Biochemist: A lone glutamate stands out among the uncharged residues of this site on a bacterial response regulator. The target sequence is: MIKRILVIDDDEAIRKVFLLALEGTSFQVDTVSSGEKGIEMVQEQSYDLIYIDLKMPGMNGVDTLKKIRKINPDIPVYIITAYYGEFADQLTKAQADGLNFELMMKPLTMDQIVCLTRGILEGSTLY

The starting binder, a nanobody, is: QVQLVESGGGLVQPGGSLRLSCAASGFTVSTYSMAWFRQAPGKEREGVSWLTRRIDLTTYVDSVKDRFTISRHNANNTVYLQMNMLKPEDTAIYYCAATRFFIINSPPEVYDYWGQGTQVTVSS

Predicted complex (target, then binder):
């Protein structure tokens, strides 16, 4: 079965990096530029993995995830950030409140995106 | 109670090798992201090598790339740092650290648990 990935990030350069990194894989990648559009996509389609940018105009990544979890509690979600310190309290509280997610820091290379995505969806590979 | 205990430090000549061990108790190492940091006298603590939880994605600071290798050995609940081609600039106290977040290339502030450190001295 084809695995479907959603990337939610307001930065067009980041969305392009994900598309380029995963181009050679069998995965289907959708990208959207806002949390609101991301929620709409999850309502319309099933996804096997979601990447969400933490700092976005309007709805941030934690708020976006909270709404996505009302739709689907189980999809693996990775929140991506360059801004851990700014959001540390919110992330800690969300985790303490039982919000299910993983956290990773920007920047990511294209090789790291491929390795991470395959590790999540197909099983880990040592590098 | 979560504990990290480093070992394997010592005095070595330039070009030599050491293997540092970080034995964990109170948690399973595969469920945490693990890292090695180092601090030389008068300098800030810097990241050396990172290993993500669940998936063995590894990264290294540029100055140690291709010389150091981080690895996880689940059977003995230990993380290793193999250090080859050691230089005097690698002289520092080396610390093992752990966090529940899936994270790489991260600063010290994201790590919840720290070992006491092990001294590595590279001198001719």

How do they meet?

Structural biologist: That glutamate is target E102, which forms salt bridges with binder R53 and R54 in CDR2. CDR3 lies along target strand residues 102 to 105. Numbering is sequential along each chain, not by an antibody scheme. Every structure and binding effect here is computed, not measured.

Biochemist: The first candidate has F101→Y and F102→W in CDR3. Binder F101 contacts target Y84, Q95 and L103, while F102 contacts target Y78, E102, M104 and L116. Should binding hold, rise or fall?

Structural biologist: It is predicted to fall, and no reliable pose emerges. The larger side chains may not fit, though either could be responsible.

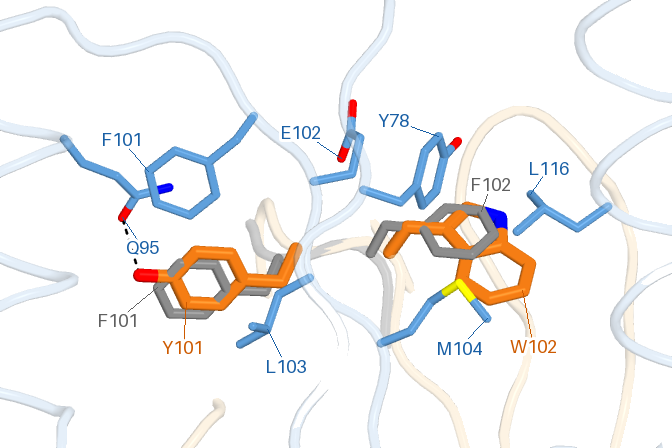
Binder F101→Y and F102→W near target Y78, L103 and M104, with old side chains gray, new ones orange and target residues blue. Only one of the repeated predictions is pictured each time, with dashes for its possible hydrogen bonds; some don't hold up in repeat predictions, and the text doesn't count them.

Biochemist: Next are I103→E and I104→Q. Binder I103 touches target L103 and M105, with a backbone hydrogen bond to L103; I104 grazes target M105, L108 and Q112. Worth keeping?

Structural biologist: No, predicted binding declines, and the placement is uncertain. Polar side chains probably suit this greasy surface poorly.

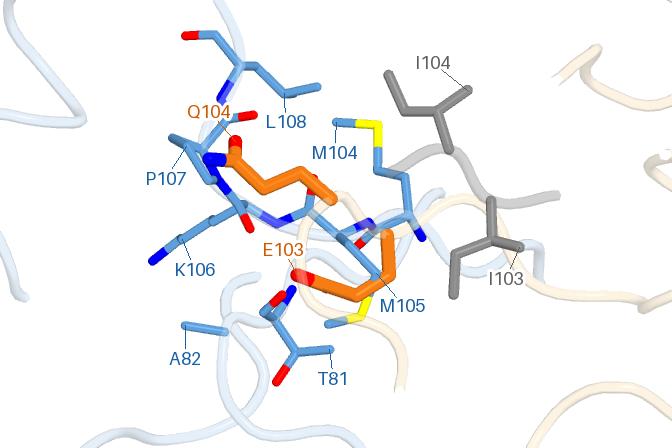
Binder I103→E and I104→Q, overlaid on the earlier pose, near target M104, M105 and L108.

Biochemist: Binder I55 rests on target G119 and I120. What is I55→Y likely to do, together with F102→A at the strand?

Structural biologist: Likely diminish binding, with no dependable pose. Losing the phenylalanine ring could leave a gap, although the tyrosine may also interfere.

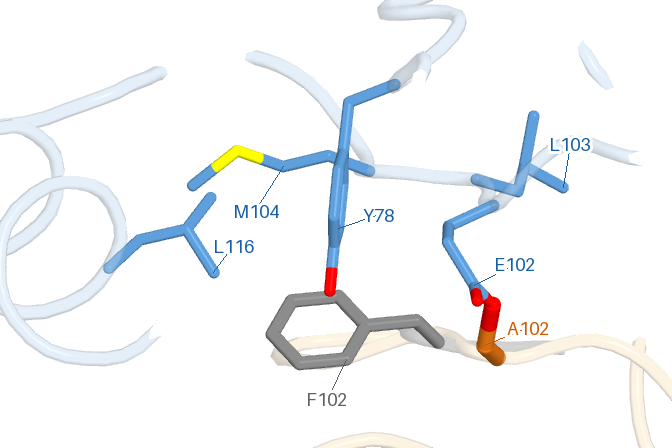
Binder F102→A beside target Y78, M104 and L116.

Biochemist: Binder R53 pairs with target E102, and E109 skims target Y84. What is expected of R53→K with E109→L?

Structural biologist: Binding likely stays about the same, so the template, our best design so far, stands. Lysine keeps the salt bridge and leucine meets target Y84. Two backbone bonds to the strand disappear while one to target E102 forms, so gains and losses may cancel.

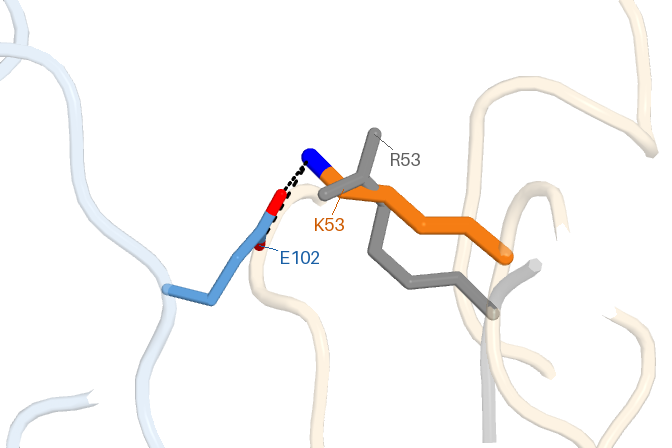
Binder R53→K beside target E102.

Biochemist: Would D56→L with S106→A be worth adopting? Binder D56 has no lasting contact, and S106 only brushes target M105.

Structural biologist: Not especially; predicted binding barely changes. Neither new residue engages the target steadily, and binder I103 loses its backbone bond with little apparent cost.

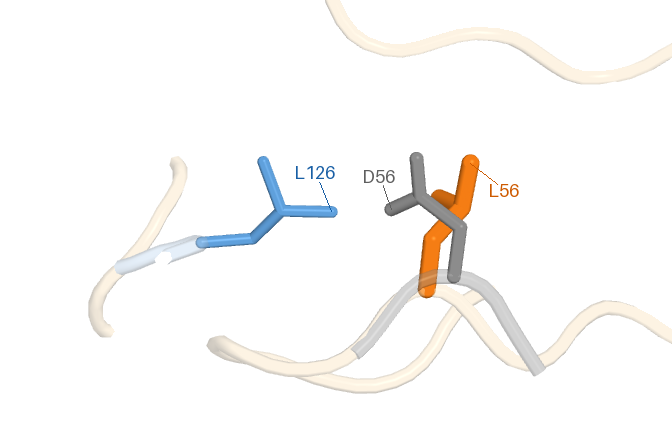
Binder D56→L with target L126.

Biochemist: What might L57→I, T59→V and S106→Q do? Binder L57 grazes target Q112 and C115, T59 grazes Q112, and S106 grazes M105.

Structural biologist: Likely enhance binding, so this becomes the template. The pose shifts: binder I57 settles on target L116 and G119, I104 reaches L116, and Q106 hydrogen-bonds to the backbone of target M105. Binder V59 makes no steady contact, and a few earlier contacts lapse. Better helix coverage may explain the gain, but no single change can be credited.

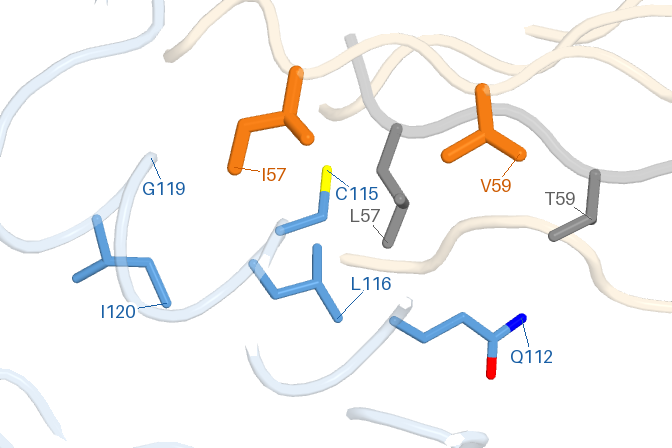
Binder L57→I and T59→V near target Q112, C115, L116 and G119.

Biochemist: Now R54→N, I55→L and F101→N. Binder R54 pairs with target E102, I55 touches target I120, and F101 touches target Y84 and L103. Is a gain or a loss expected?

Structural biologist: A large loss, with no trustworthy pose. Removing both a positive charge and a hydrophobic ring plausibly weakens two parts of the interface.

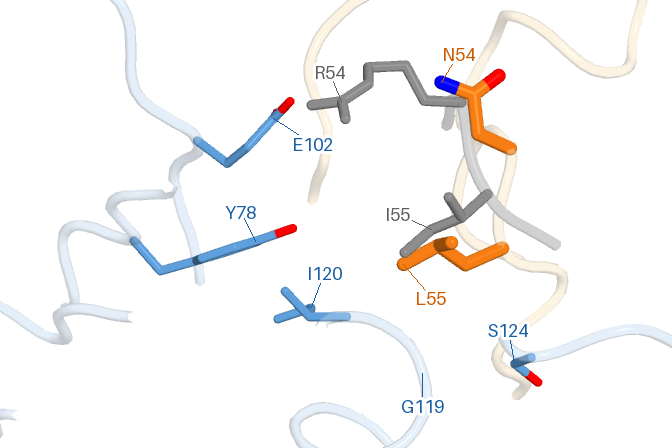
Binder R54→N and I55→L near target E102, G119 and I120.

Biochemist: Binder I103 now only skims target L103, M104 and M105. Is I103→G worth having?

Structural biologist: Yes, predicted binding improves, and it joins the template. Glycine merely grazes target L116, but binder I104 gains contact with target Q112, and D56 makes a backbone hydrogen bond to target S124. Less bulk or more backbone freedom may let the loop settle.

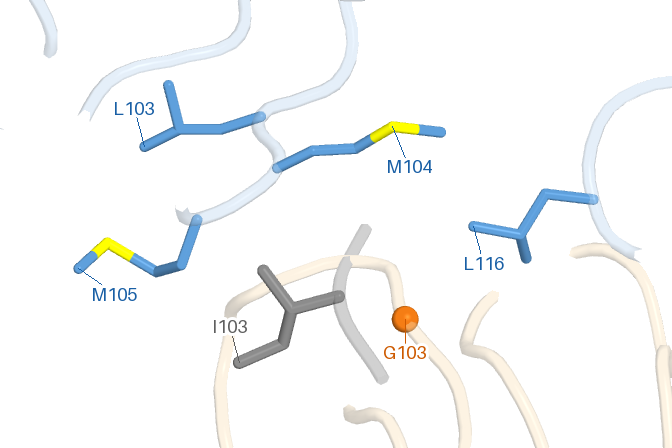
Binder I103→G near target L103, M104, M105 and L116.

Biochemist: What about R54→Y, F101→Y and I104→V? Binder R54 holds its salt bridge, F101 covers target Y84 and L103 to M105, and I104 contacts target Q112, C115 and L116.

Structural biologist: They likely diminish binding sharply, and the pose is unresolved. The missing charge is one suspect among three changes.

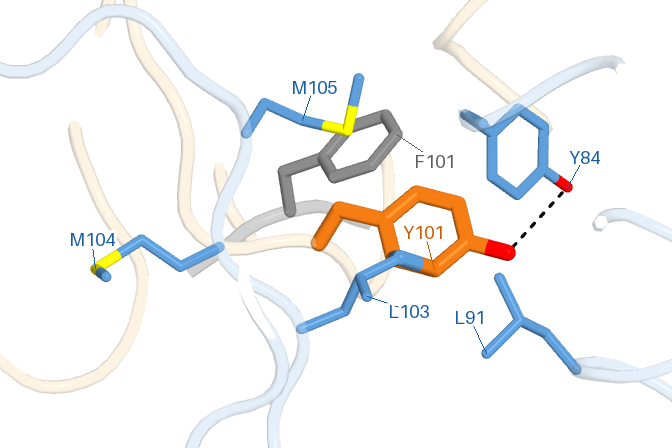
Binder F101→Y near target Y84, L103, M104 and M105.

Biochemist: With binder R54 on target E102 and I55 on target I120, how should R54→W with I55→V fare?

Structural biologist: Expect much weaker binding. Tryptophan hydrogen-bonds to target E102, valine just brushes target G119, and binder F102 loses its packing against E102. A neutral hydrogen bond may be a poor substitute for the charge pair.

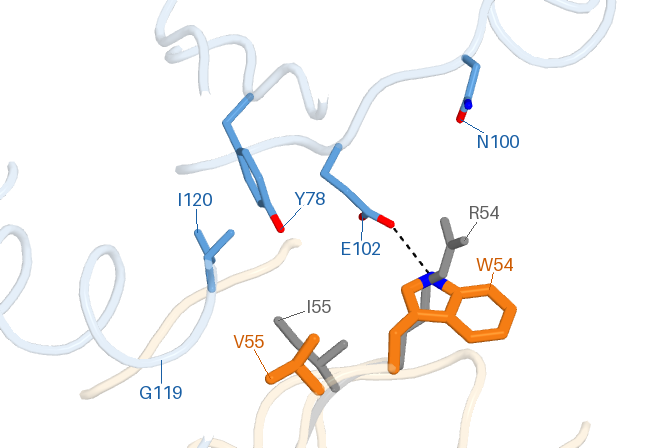
Binder R54→W and I55→V near target E102, G119 and I120.

Biochemist: Would R54→S with I104→N be worth keeping? They replace a salt bridge to target E102 and a side chain spanning target Q112, C115 and L116.

Structural biologist: No, predicted binding drops steeply. Serine scarcely reaches target E102, and asparagine retains only target L116. Both losses probably contribute.

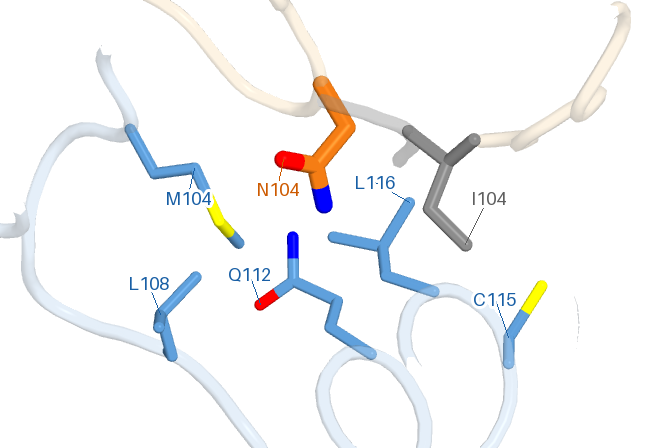
Binder I104→N near target Q112, C115 and L116.

Biochemist: Binder D56 has its backbone bond to target S124, F101 lies on the strand, and F102 reaches from target Y78 to I120. What are D56→E, F101→Y and F102→W likely to do?

Structural biologist: Likely weaken binding greatly, leaving no credible pose. This aromatic pair fares poorly on both templates, which suggests crowding.

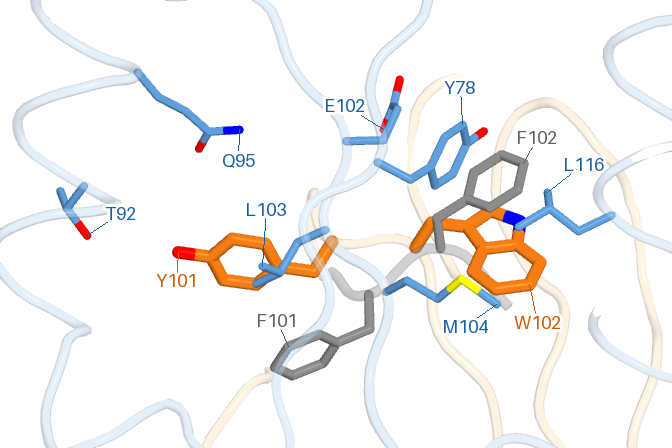
Binder F101→Y and F102→W near target Y78, L103, M104 and L116.

Biochemist: Next come V59→T, a reversion, and F101→V. Binder V59 grazes target C115, and F101 touches target Y84 and L103 to M105. Should binding hold, rise or fall?

Structural biologist: It is predicted to rise, and both enter the template. Threonine still grazes target C115; valine keeps the three strand contacts without Y84. A compact hydrophobe may fit the strand better, though its effect is not isolated.

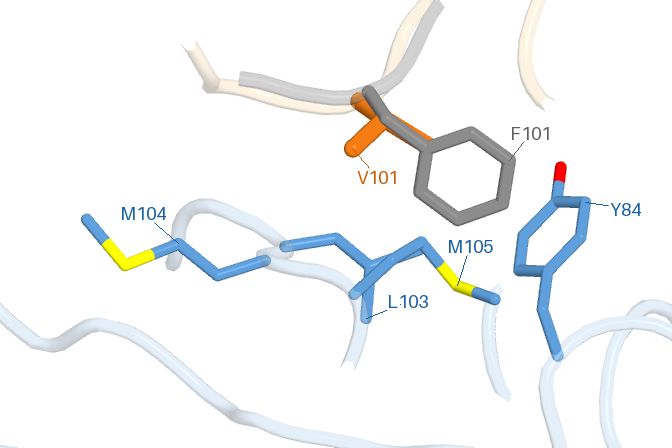
Binder F101→V near target Y84, L103, M104 and M105.

Biochemist: Binder I104 sits against target Q112, C115 and L116, with a backbone bond to Q112. Is I104→L worth adopting?

Structural biologist: No, predicted binding declines. Leucine keeps that bond and the other two contacts but stops packing against target Q112, even as binder N105 gains a hydrogen bond there. Isoleucine's shape may fit better.

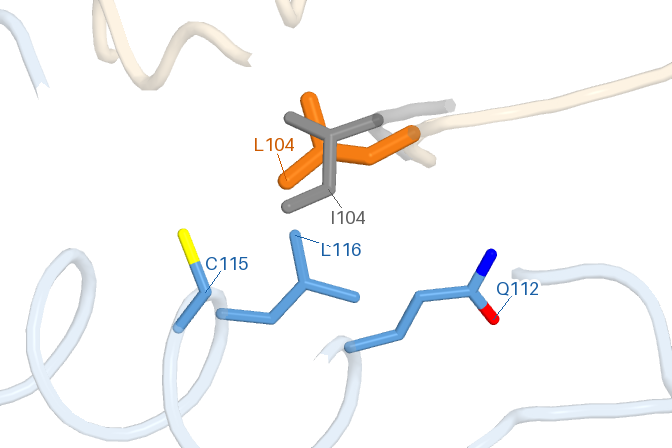
Binder I104→L near target Q112, C115 and L116.

Biochemist: Binder R100 brushes target Q95. What is R100→T likely to do to binding?

Structural biologist: Likely nothing much, so the template stands. Threonine makes no lasting contact, suggesting a peripheral position.

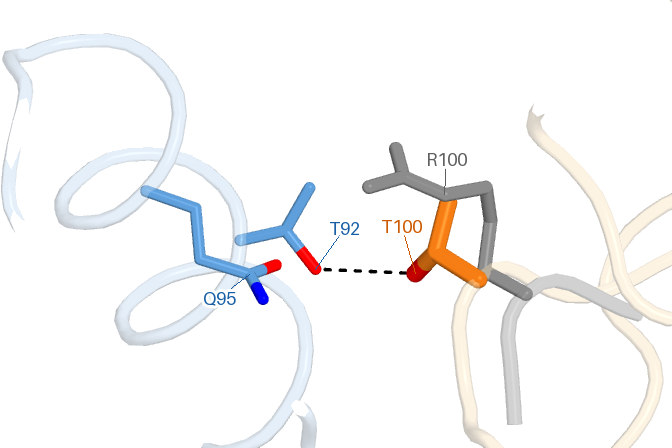
Binder R100→T near target T92 and Q95.

Biochemist: Which design comes out best?

Structural biologist: The one carrying L57→I, F101→V, I103→G and S106→Q. It has a confidently modelled interface and is predicted to bind far better than the start: QVQLVESGGGLVQPGGSLRLSCAASGFTVSTYSMAWFRQAPGKEREGVSWLTRRIDITTYVDSVKDRFTISRHNANNTVYLQMNMLKPEDTAIYYCAATRVFGINQPPEVYDYWGQGTQVTVSS

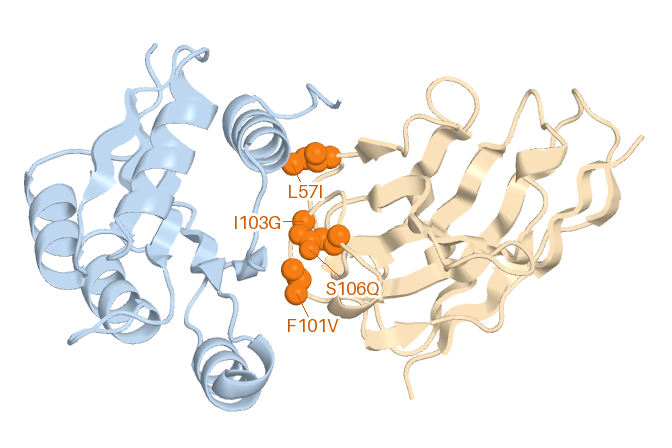
The final complex, target pale blue and binder pale orange, with side chains that differ from the start as orange spheres.

Biochemist: So what does this target want?

Structural biologist: The predictions favor positive charge at binder 53 and 54, facing target E102. Lysine appears tolerated at 53, but every candidate replacing R54 fares far worse, albeit always alongside other changes.

They also favor a fitted hydrophobic surface. Binder F102 sits among target Y78, M104, L116 and I120, with a backbone bond to target L103. Binder V101 covers the strand, isoleucines at 55, 57 and 104 cover the helix, and glycine beats isoleucine at 103. They argue against leucine at 104 and, less certainly because the changes come in combination, against polar residues there, tyrosine or asparagine at 101, and tryptophan or alanine at 102.